# Redesigning a minibinder for a bacterial thioredoxin family protein

The target is a bacterial thioredoxin family protein: MSIFNLKKEKSTEKKSTGENVSENINKSNSTSCLSIKILGSGCDKCDDLKNNTDEAIKELNINATVEHVEDLVEIVKYGVMSSPALVVNEKVVSLGRVLKKQEVEEILKKYI

The starting binder: NPPPMSKKELDELDRDIDFLLKLAKAYVKIFKDPKVYKIKRDDFDRALDKIRELLLIRLKYKGKVSKRSLRLYRKYRREQREFRKKYKNQ

This is the structural model for those sequences.
Amino acid sequence: MSIFNLKKEKSTEKKSTGENVSENINKSNSTSCLSIKILGSGCDKCDDLKNNTDEAIKELNINATVEHVEDLVEIVKYGVMSSPALVVNEKVVSLGRVLKKQEVEEILKKYI
Amino acid sequence: NPPPMSKKELDELDRDIDFLLKLAKAYVKIFKDPKVYKIKRDDFDRALDKIRELLLIRLKYKGKVSKRSLRLYRKYRREQREFRKKYKNQ
């Protein structure tokens, strides 16, 4: 099982401000930040997968970055043969499919 | 006896072929570095094998393959042979 560690930098300049409840929420939240990439160039399927992934991230309330990688020189570094591809923390988890929101959620749950 | 492919399925197959041909071009570009060739040569070989597979499927179901796609595939097979000669000791 992969361990999701986010070096959380509690650097604290203080915008926090009078939000007492927010600090409780911060304490209970996972600090892992997932790196999510969608590999593919100029395709409607890539856009659909990105939208579904964004929705899954929001539904699960996950701290994640999402990048759409369209540069083929970057894409070949992942060794994929199909587009779109979904990559989580540098591991290819889906190839050639437009995963629905729930399918993305099930995958991402393994990382939180 | 595979079922006939719809126009949508054939368009999707053609897009998959085109994507793989673009990947092959990217591999050729990065193989100027012999260290990259050593790491990625199997991926390049697999991409070319997949292109061949998809072109054969395309031919089987509609009897036609894009002349451009076939020309590019043949070009990248030639590039594959040249890299194997160039980097024989890798």

All structures and outcomes here come from comparing computed predictions, not from measurements.

## Round 1: Aspartate in place of Glu12, phenylalanine in place of Ala26, leucine in place of Lys40

Is this binder better, worse or the same as its parent sequence, the starting design?

Result: Predicted to be far worse.

In the parent, the binder's Glu12 forms a salt bridge with target Lys45, Ala26 rests against target Leu72 and Val73, and Lys40 hydrogen-bonds to the backbone of target Val76 and Lys77. The variant has no reliable placement, perhaps because phenylalanine crowds a tight spot.

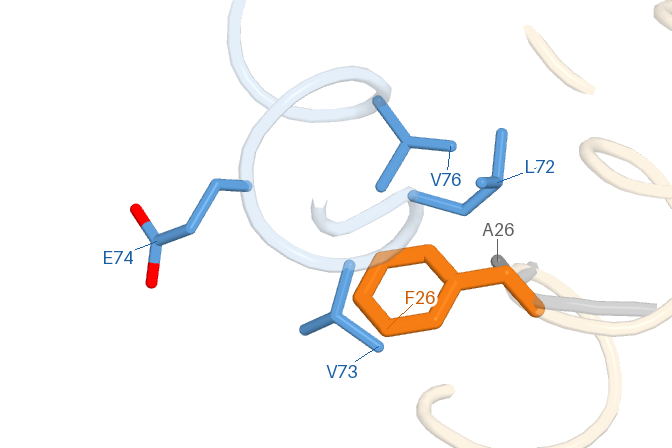
Phenylalanine (orange) in place of Ala26 (gray), overlaid on the parent's pose beside target Leu72, Val73 and Val76 (blue). Throughout, dashed lines are the polar contacts of just the one model drawn; the description keeps to bonds found in a majority of the models.

## Round 2: Leucine in place of Glu12, aspartate in place of Lys40, alanine in place of Asp43

Do these changes reduce affinity?

Result: Yes, predicted affinity falls sharply.

No convincing complex emerges. Leucine cannot keep the salt bridge, and aspartate cannot donate lysine's hydrogen bonds. The binder's Asp43 only grazes target Gly79 and Met81, so it may matter less.

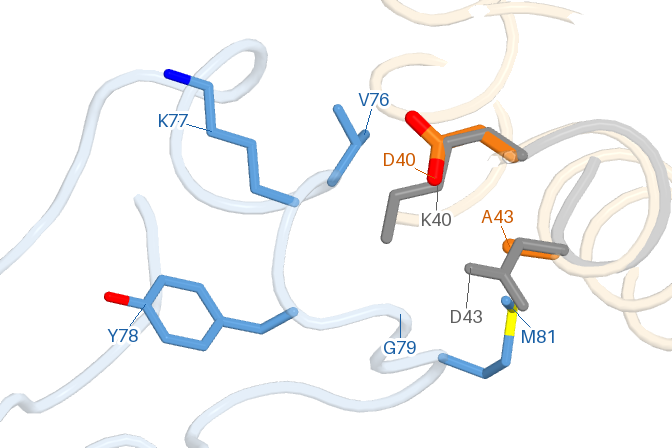
Aspartate in place of Lys40 and alanine in place of Asp43, overlaid near target Lys77 and Gly79.

## Round 3: Valine in place of Tyr27, tryptophan in place of Lys40, phenylalanine in place of Arg46

Beneficial, detrimental or neutral?

Result: Strongly detrimental in the prediction.

The binder's placement becomes uncertain. Its Tyr27 leans on target Val76, which valine may be too short to reach, while Arg46 merely brushes target Met81.

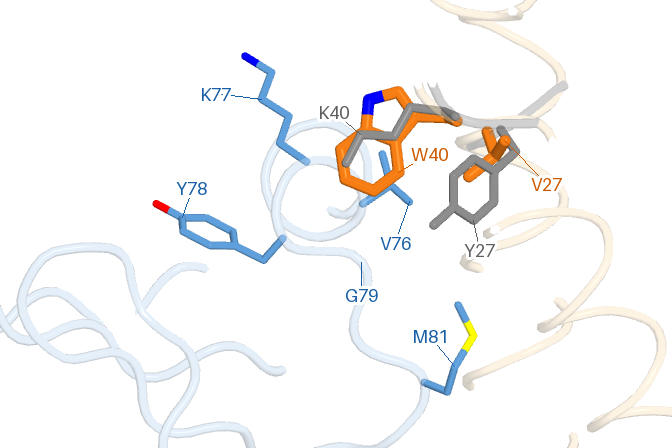
Tryptophan in place of Lys40 and valine in place of Tyr27, overlaid near target Val76 and Lys77.

## Round 4: Valine in place of Lys22, phenylalanine in place of Leu23, methionine in place of Ala26, lysine in place of Arg46

Is binding better, worse or unchanged?

Result: Far worse, as modelled.

Lys22, Leu23 and Ala26, on the binder's first helix, cover the target's hydrophobic Leu72, Val73 and Val76. Their replacements are all nonpolar, yet no dependable complex forms, suggesting that shape matters here too.

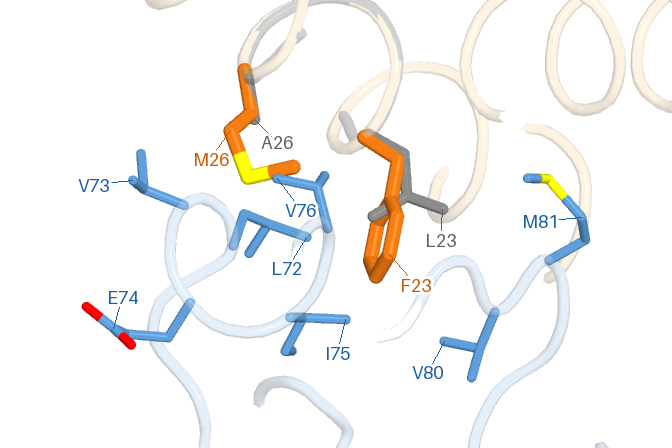
Phenylalanine in place of Leu23 and methionine in place of Ala26, overlaid near target Leu72 and Val76.

## Round 5: Methionine in place of Leu20, phenylalanine in place of both Leu23 and Tyr27, arginine in place of Ile30

Does affinity suffer?

Result: Yes, it is expected to decrease.

In the parent, Leu20 meets target Met81, Leu23 and Tyr27 meet target Val76, and Ile30 meets target Val73. The variant sits differently, and none of the replacements keeps a consistent contact.

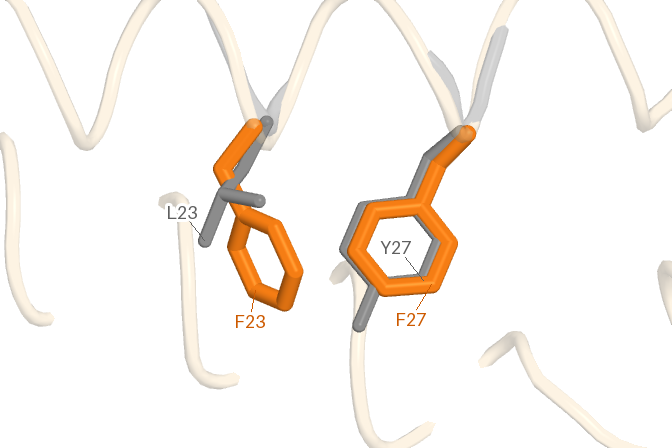
Phenylalanine in place of Leu23 and Tyr27, with the parent overlaid on the new pose.

## Round 6: Valine in place of Phe19, methionine in place of Leu23, isoleucine in place of Lys40

Is this combination helpful, harmful or neutral?

Result: Computed to be very harmful.

The binder's Phe19 lies across target Met81, Ser82 and Ser83. Valine probably covers less of that loop, and isoleucine cannot supply Lys40's hydrogen bonds. The variant finds no clear seat.

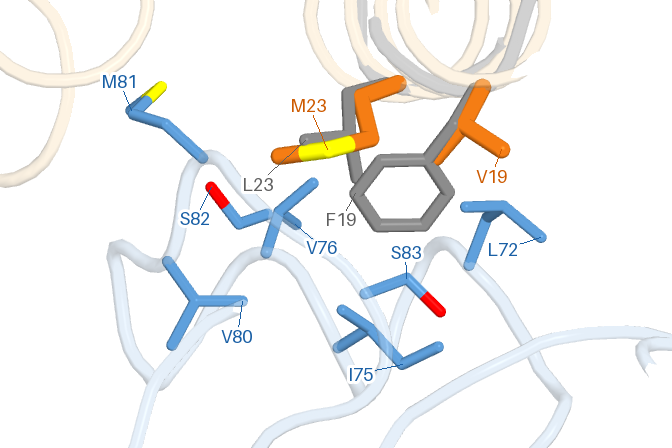
Valine in place of Phe19 and methionine in place of Leu23, overlaid near target Val76 and Met81.

## Round 7: Tryptophan in place of Glu12, methionine in place of both Ile30 and Asp43

How does this compare with the parent sequence?

Result: Predicted binding is far worse.

Giving up the salt bridge to target Lys45 could contribute, as could a more flexible side chain against target Val73. Without a trustworthy pose, the cause stays open.

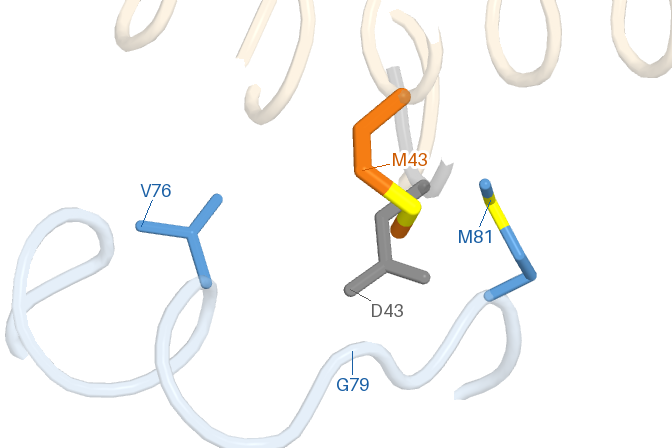
Methionine in place of Asp43, near target Val76, Gly79 and Met81.

## Round 8: Phenylalanine in place of Leu21, glutamate in place of Ala26, tyrosine in place of Lys40

Do these changes weaken binding?

Result: Yes, modelled affinity drops steeply.

The binder cannot be placed reliably. Glutamate would put a charge against the target's nonpolar Leu72 and Val73, a plausible penalty, whereas the binder's Leu21 has no lasting contact to lose.

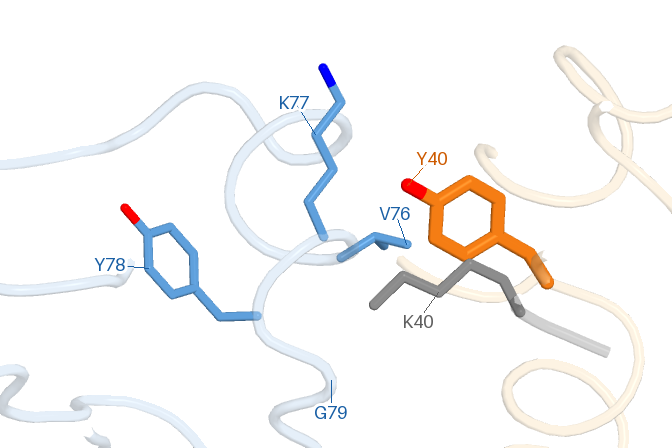
Tyrosine in place of Lys40, near target Val76 and Lys77.

## Round 9: Leucine in place of Phe19, asparagine in place of Leu20, arginine in place of Lys40, proline in place of Ala47

Which label fits: beneficial, detrimental or neutral?

Result: Predicted to be highly detrimental.

The binder's Phe19, Leu20 and Ala47 surround target Met81. Asparagine adds polarity there and proline may disrupt the second helix, either of which could explain the unresolved pose. The starting design remains the parent sequence.

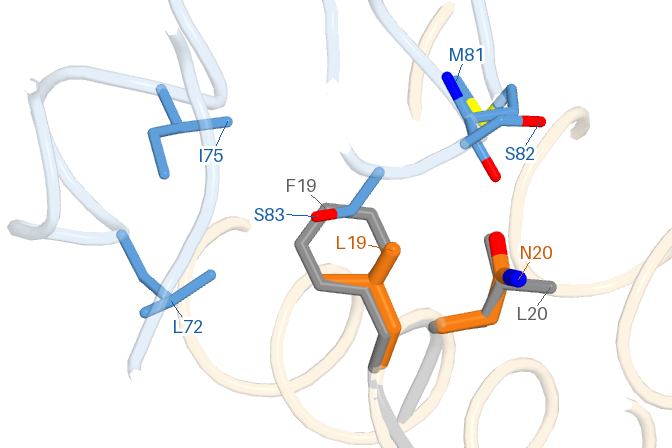
Leucine in place of Phe19 and asparagine in place of Leu20, overlaid near target Met81.

## Round 10: Valine in place of Ala47, tyrosine in place of Arg58, proline in place of Ser66

Better, worse or the same?

Result: Better in the prediction, so this becomes the parent sequence.

Val47 keeps alanine's contact with target Met81, and the binder's Lys50 now joins in. A snugger pocket may explain the gain. Positions 58 and 66 make no steady contact before or after, but could help indirectly.

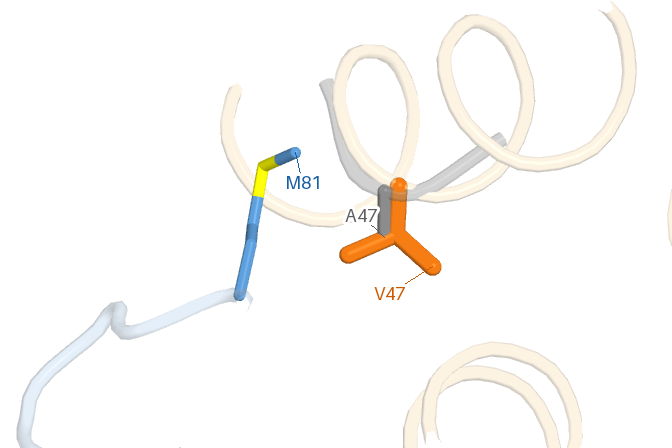
Valine in place of Ala47, beside target Met81.

## Round 11: Glutamine in place of Glu12, serine in place of Leu20, tryptophan in place of Ala26, glutamine in place of Lys50

Does this set lower affinity?

Result: Yes, computed affinity is much lower.

No credible pose remains. Serine offers target Met81 little nonpolar surface, glutamine lacks the charge to pair with target Lys45, and tryptophan probably crowds target Leu72, Val73 and Val76.

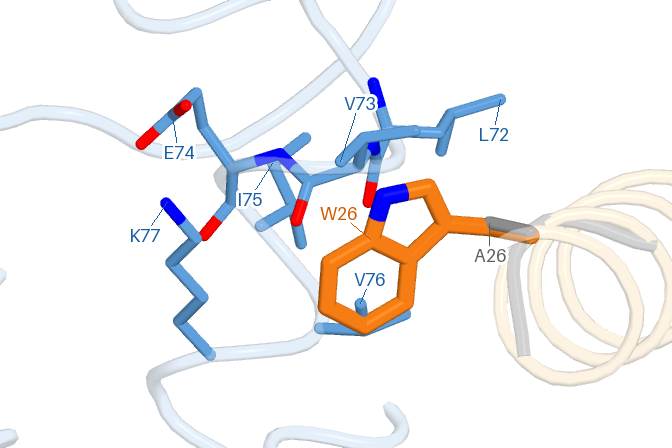
Tryptophan in place of Ala26, overlaid near target Leu72, Val73 and Val76.

## Round 12: Tyrosine in place of Phe19, arginine in place of Tyr27, methionine in place of Ile30

A gain, a loss or neither?

Result: A large predicted loss.

The complex becomes uncertain. Tyrosine adds a hydroxyl near target Met81 and arginine a charge near target Val76, and both groups may be costly to bury.

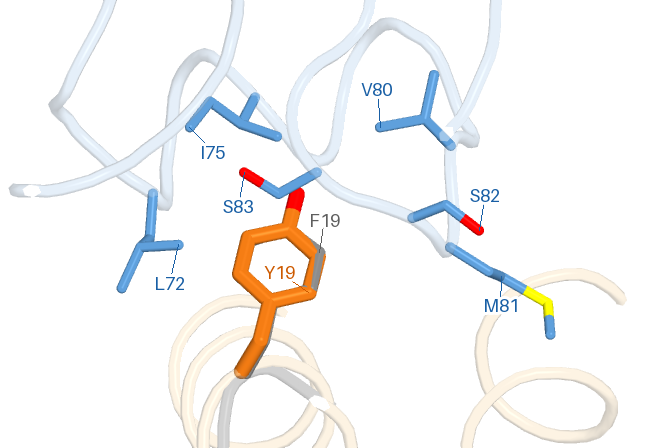
Tyrosine in place of Phe19, overlaid near target Met81, Ser82 and Ser83.

## Round 13: Tyrosine in place of Lys40, asparagine in place of Asp43, leucine in place of Phe83

Is this variant better than, worse than or level with its parent?

Result: Modelled as better, and all three changes carry forward.

Tyr40 rests against target Lys77 without lysine's hydrogen bonds, while the binder's Tyr27 gains one to the backbone of target Val76. Asn43 skims target Val76 and Gly79, and Leu83 has no stable contact. Tyr40 also appears in round 8, so that loss probably reflects its companions or background.

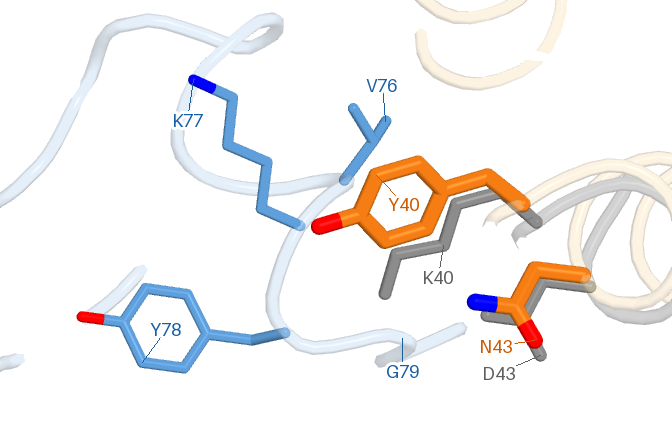
Tyrosine in place of Lys40 and asparagine in place of Asp43, near target Val76, Lys77 and Gly79.

## Round 14: Tyrosine in place of Leu20, valine in place of Leu23, leucine in place of Ala26, phenylalanine in place of Tyr27

Is affinity reduced?

Result: Yes, greatly, according to the prediction.

Phenylalanine lacks the hydroxyl for bonding to target Val76, and the other changes reshape the surface facing target Leu72, Val76 and Met81. Any of these might explain the missing stable pose.

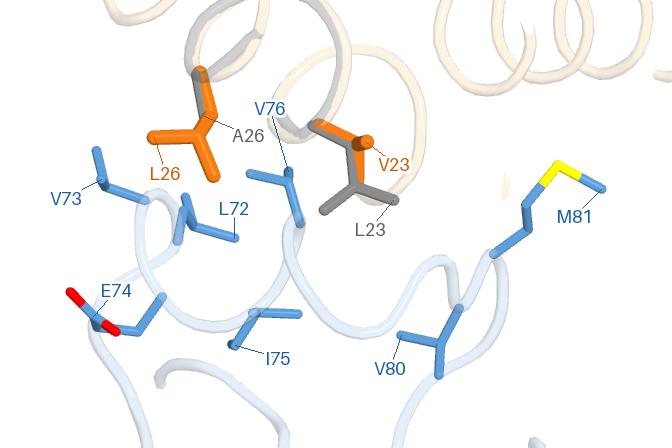
Leucine in place of Ala26 and valine in place of Leu23, overlaid near target Leu72 and Val76.

## Round 15: Lysine in place of Asp11, phenylalanine in place of Leu21, asparagine in place of Val36

Are these changes beneficial, detrimental or neutral?

Result: Predicted to be beneficial, and they join the parent sequence.

None of these positions consistently touches the target before or after, so contacts do not explain the gain.

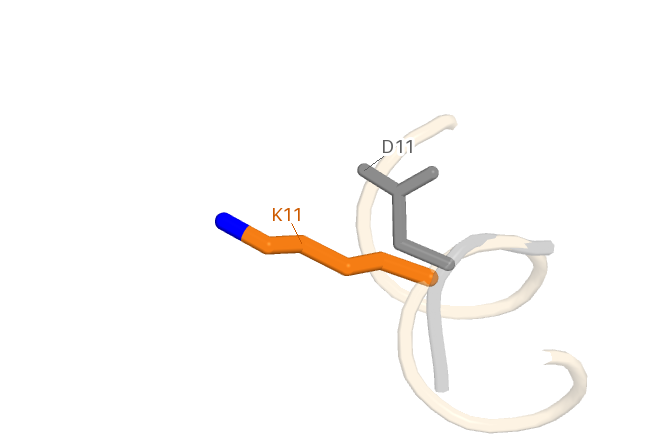
Lysine in place of Asp11, with the parent overlaid on the new pose.

## Round 16: Glutamate in place of Arg15, serine in place of Asp16, glycine in place of Ala26, lysine in place of Glu79

Does binding improve, worsen or hold?

Result: Computed binding improves, and all four changes are kept.

Where Arg15 brings a like charge near target Lys45, Glu15 forms a salt bridge, taking over from Glu12. Gly26 only grazes target Leu72 and Val76, with less contact than alanine. The pose shifts: the binder's Lys22 hydrogen-bonds to the backbone of target Ser41, and Ile30 reaches target Val76. Charge pairing and extra room may both help, while binder positions 16 and 79 stay out of steady contact.

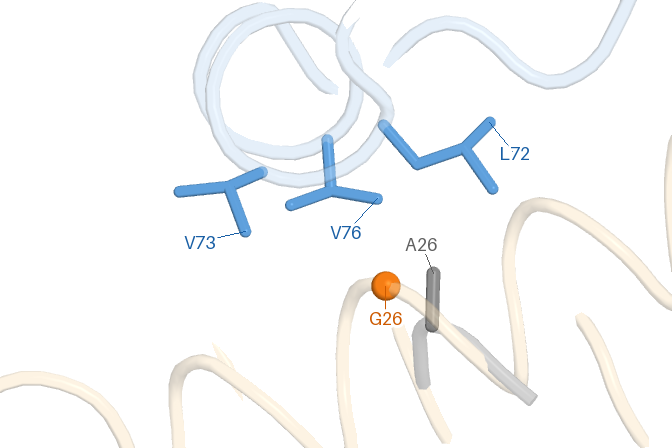
Glycine in place of Ala26, beside target Leu72, Val73 and Val76.

## Round 17: Lysine in place of Tyr40, alanine in place of Val47, serine in place of Pro66

Does restoring these starting residues reduce affinity?

Result: Yes, expected affinity falls a long way.

Lys40 bonds to the backbone of target Lys77, and Ala47 still meets target Met81. However, the binder's Leu20 and Lys50 let go of that methionine, and Tyr27 loses its hydrogen bond. Together, the replaced residues appear to support contacts beyond their own.

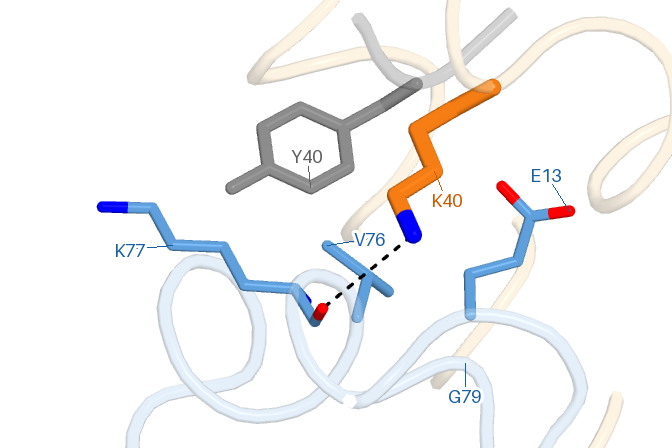
Lysine in place of Tyr40, near target Val76 and Lys77.

## Round 18: Phenylalanine in place of both Pro3 and Tyr27, asparagine in place of Phe19

Helpful, harmful or neutral?

Result: Very harmful, as modelled.

The binder has no settled position, plausibly because it loses both the ring against target Met81 and the hydroxyl that bonds to target Val76. Its Pro3 has no regular contact to lose.

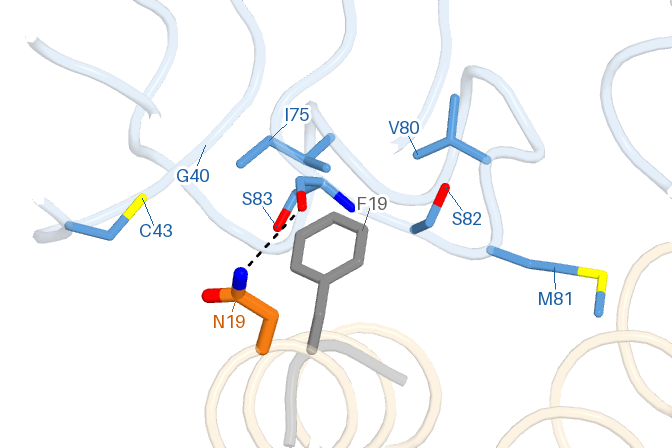
Asparagine in place of Phe19, near target Met81, Ser82 and Ser83.

## Round 19: Tyrosine in place of both Ser16 and Leu23, methionine in place of Leu20

Is this better, worse or the same as the parent sequence?

Result: Predicted to be far worse, so the parent stays.

The binder's Leu23 fits against target Val76 and Met81, where tyrosine may be too large. No reliable complex is available to confirm this.

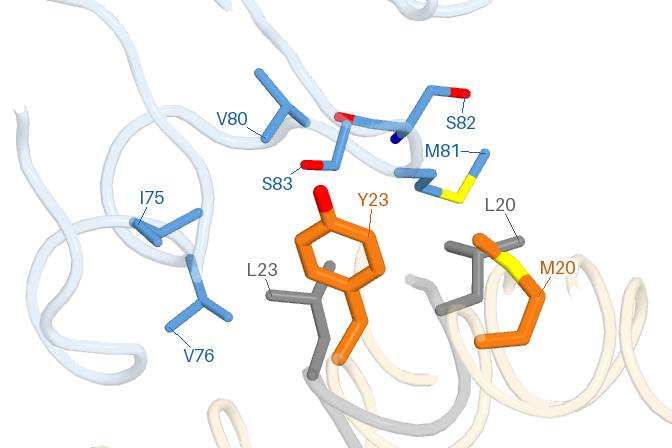
Tyrosine in place of Leu23 and methionine in place of Leu20, near target Val76 and Met81.

## What this target wants

The best design comes from round 16 and includes the changes from rounds 10, 13 and 15. Its interface is confidently modelled, and it is predicted to bind far better than the starting design.

Its sequence: NPPPMSKKELKELDESIDFLFKLAKGYVKIFKDPKNYKIYRDNFDRVLDKIRELLLIYLKYKGKVPKRSLRLYRKYRRKQRELRKKYKNQ

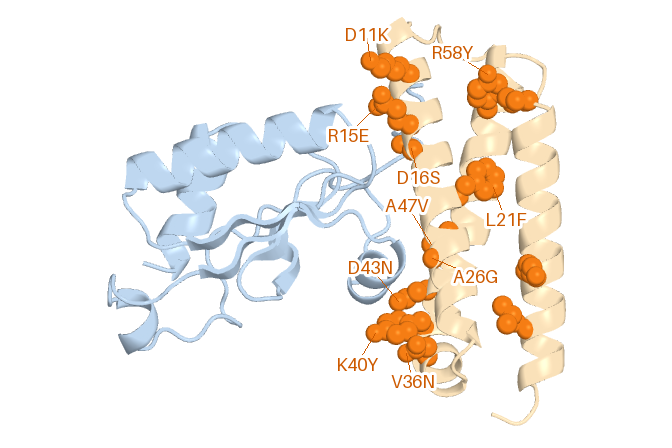
The final complex, with the target pale blue, the binder pale orange and changed side chains as orange spheres.

Because changes always come in groups, these preferences are inferences. The predictions favor a nonpolar pocket around target Met81, built from the binder's Phe19, Leu20, Leu23, Val47 and the long side chain of Lys50. They also favor covering target Leu72, Val73 and Val76 with the binder's Lys22, Leu23, Tyr27, Lys29 and Ile30, while position 26 stays as small as glycine or alanine.

Around that core, they favor glutamate at 15 opposite target Lys45, tyrosine at 40 against target Lys77, and hydrogen-bond donors at 22 and 27 for the backbone of target Ser41 and Val76. On the binder, they argue against bulk or charge at 26, aromatic rings at 23, small polar residues at 19 or 20, and replacing Phe19 or Tyr27.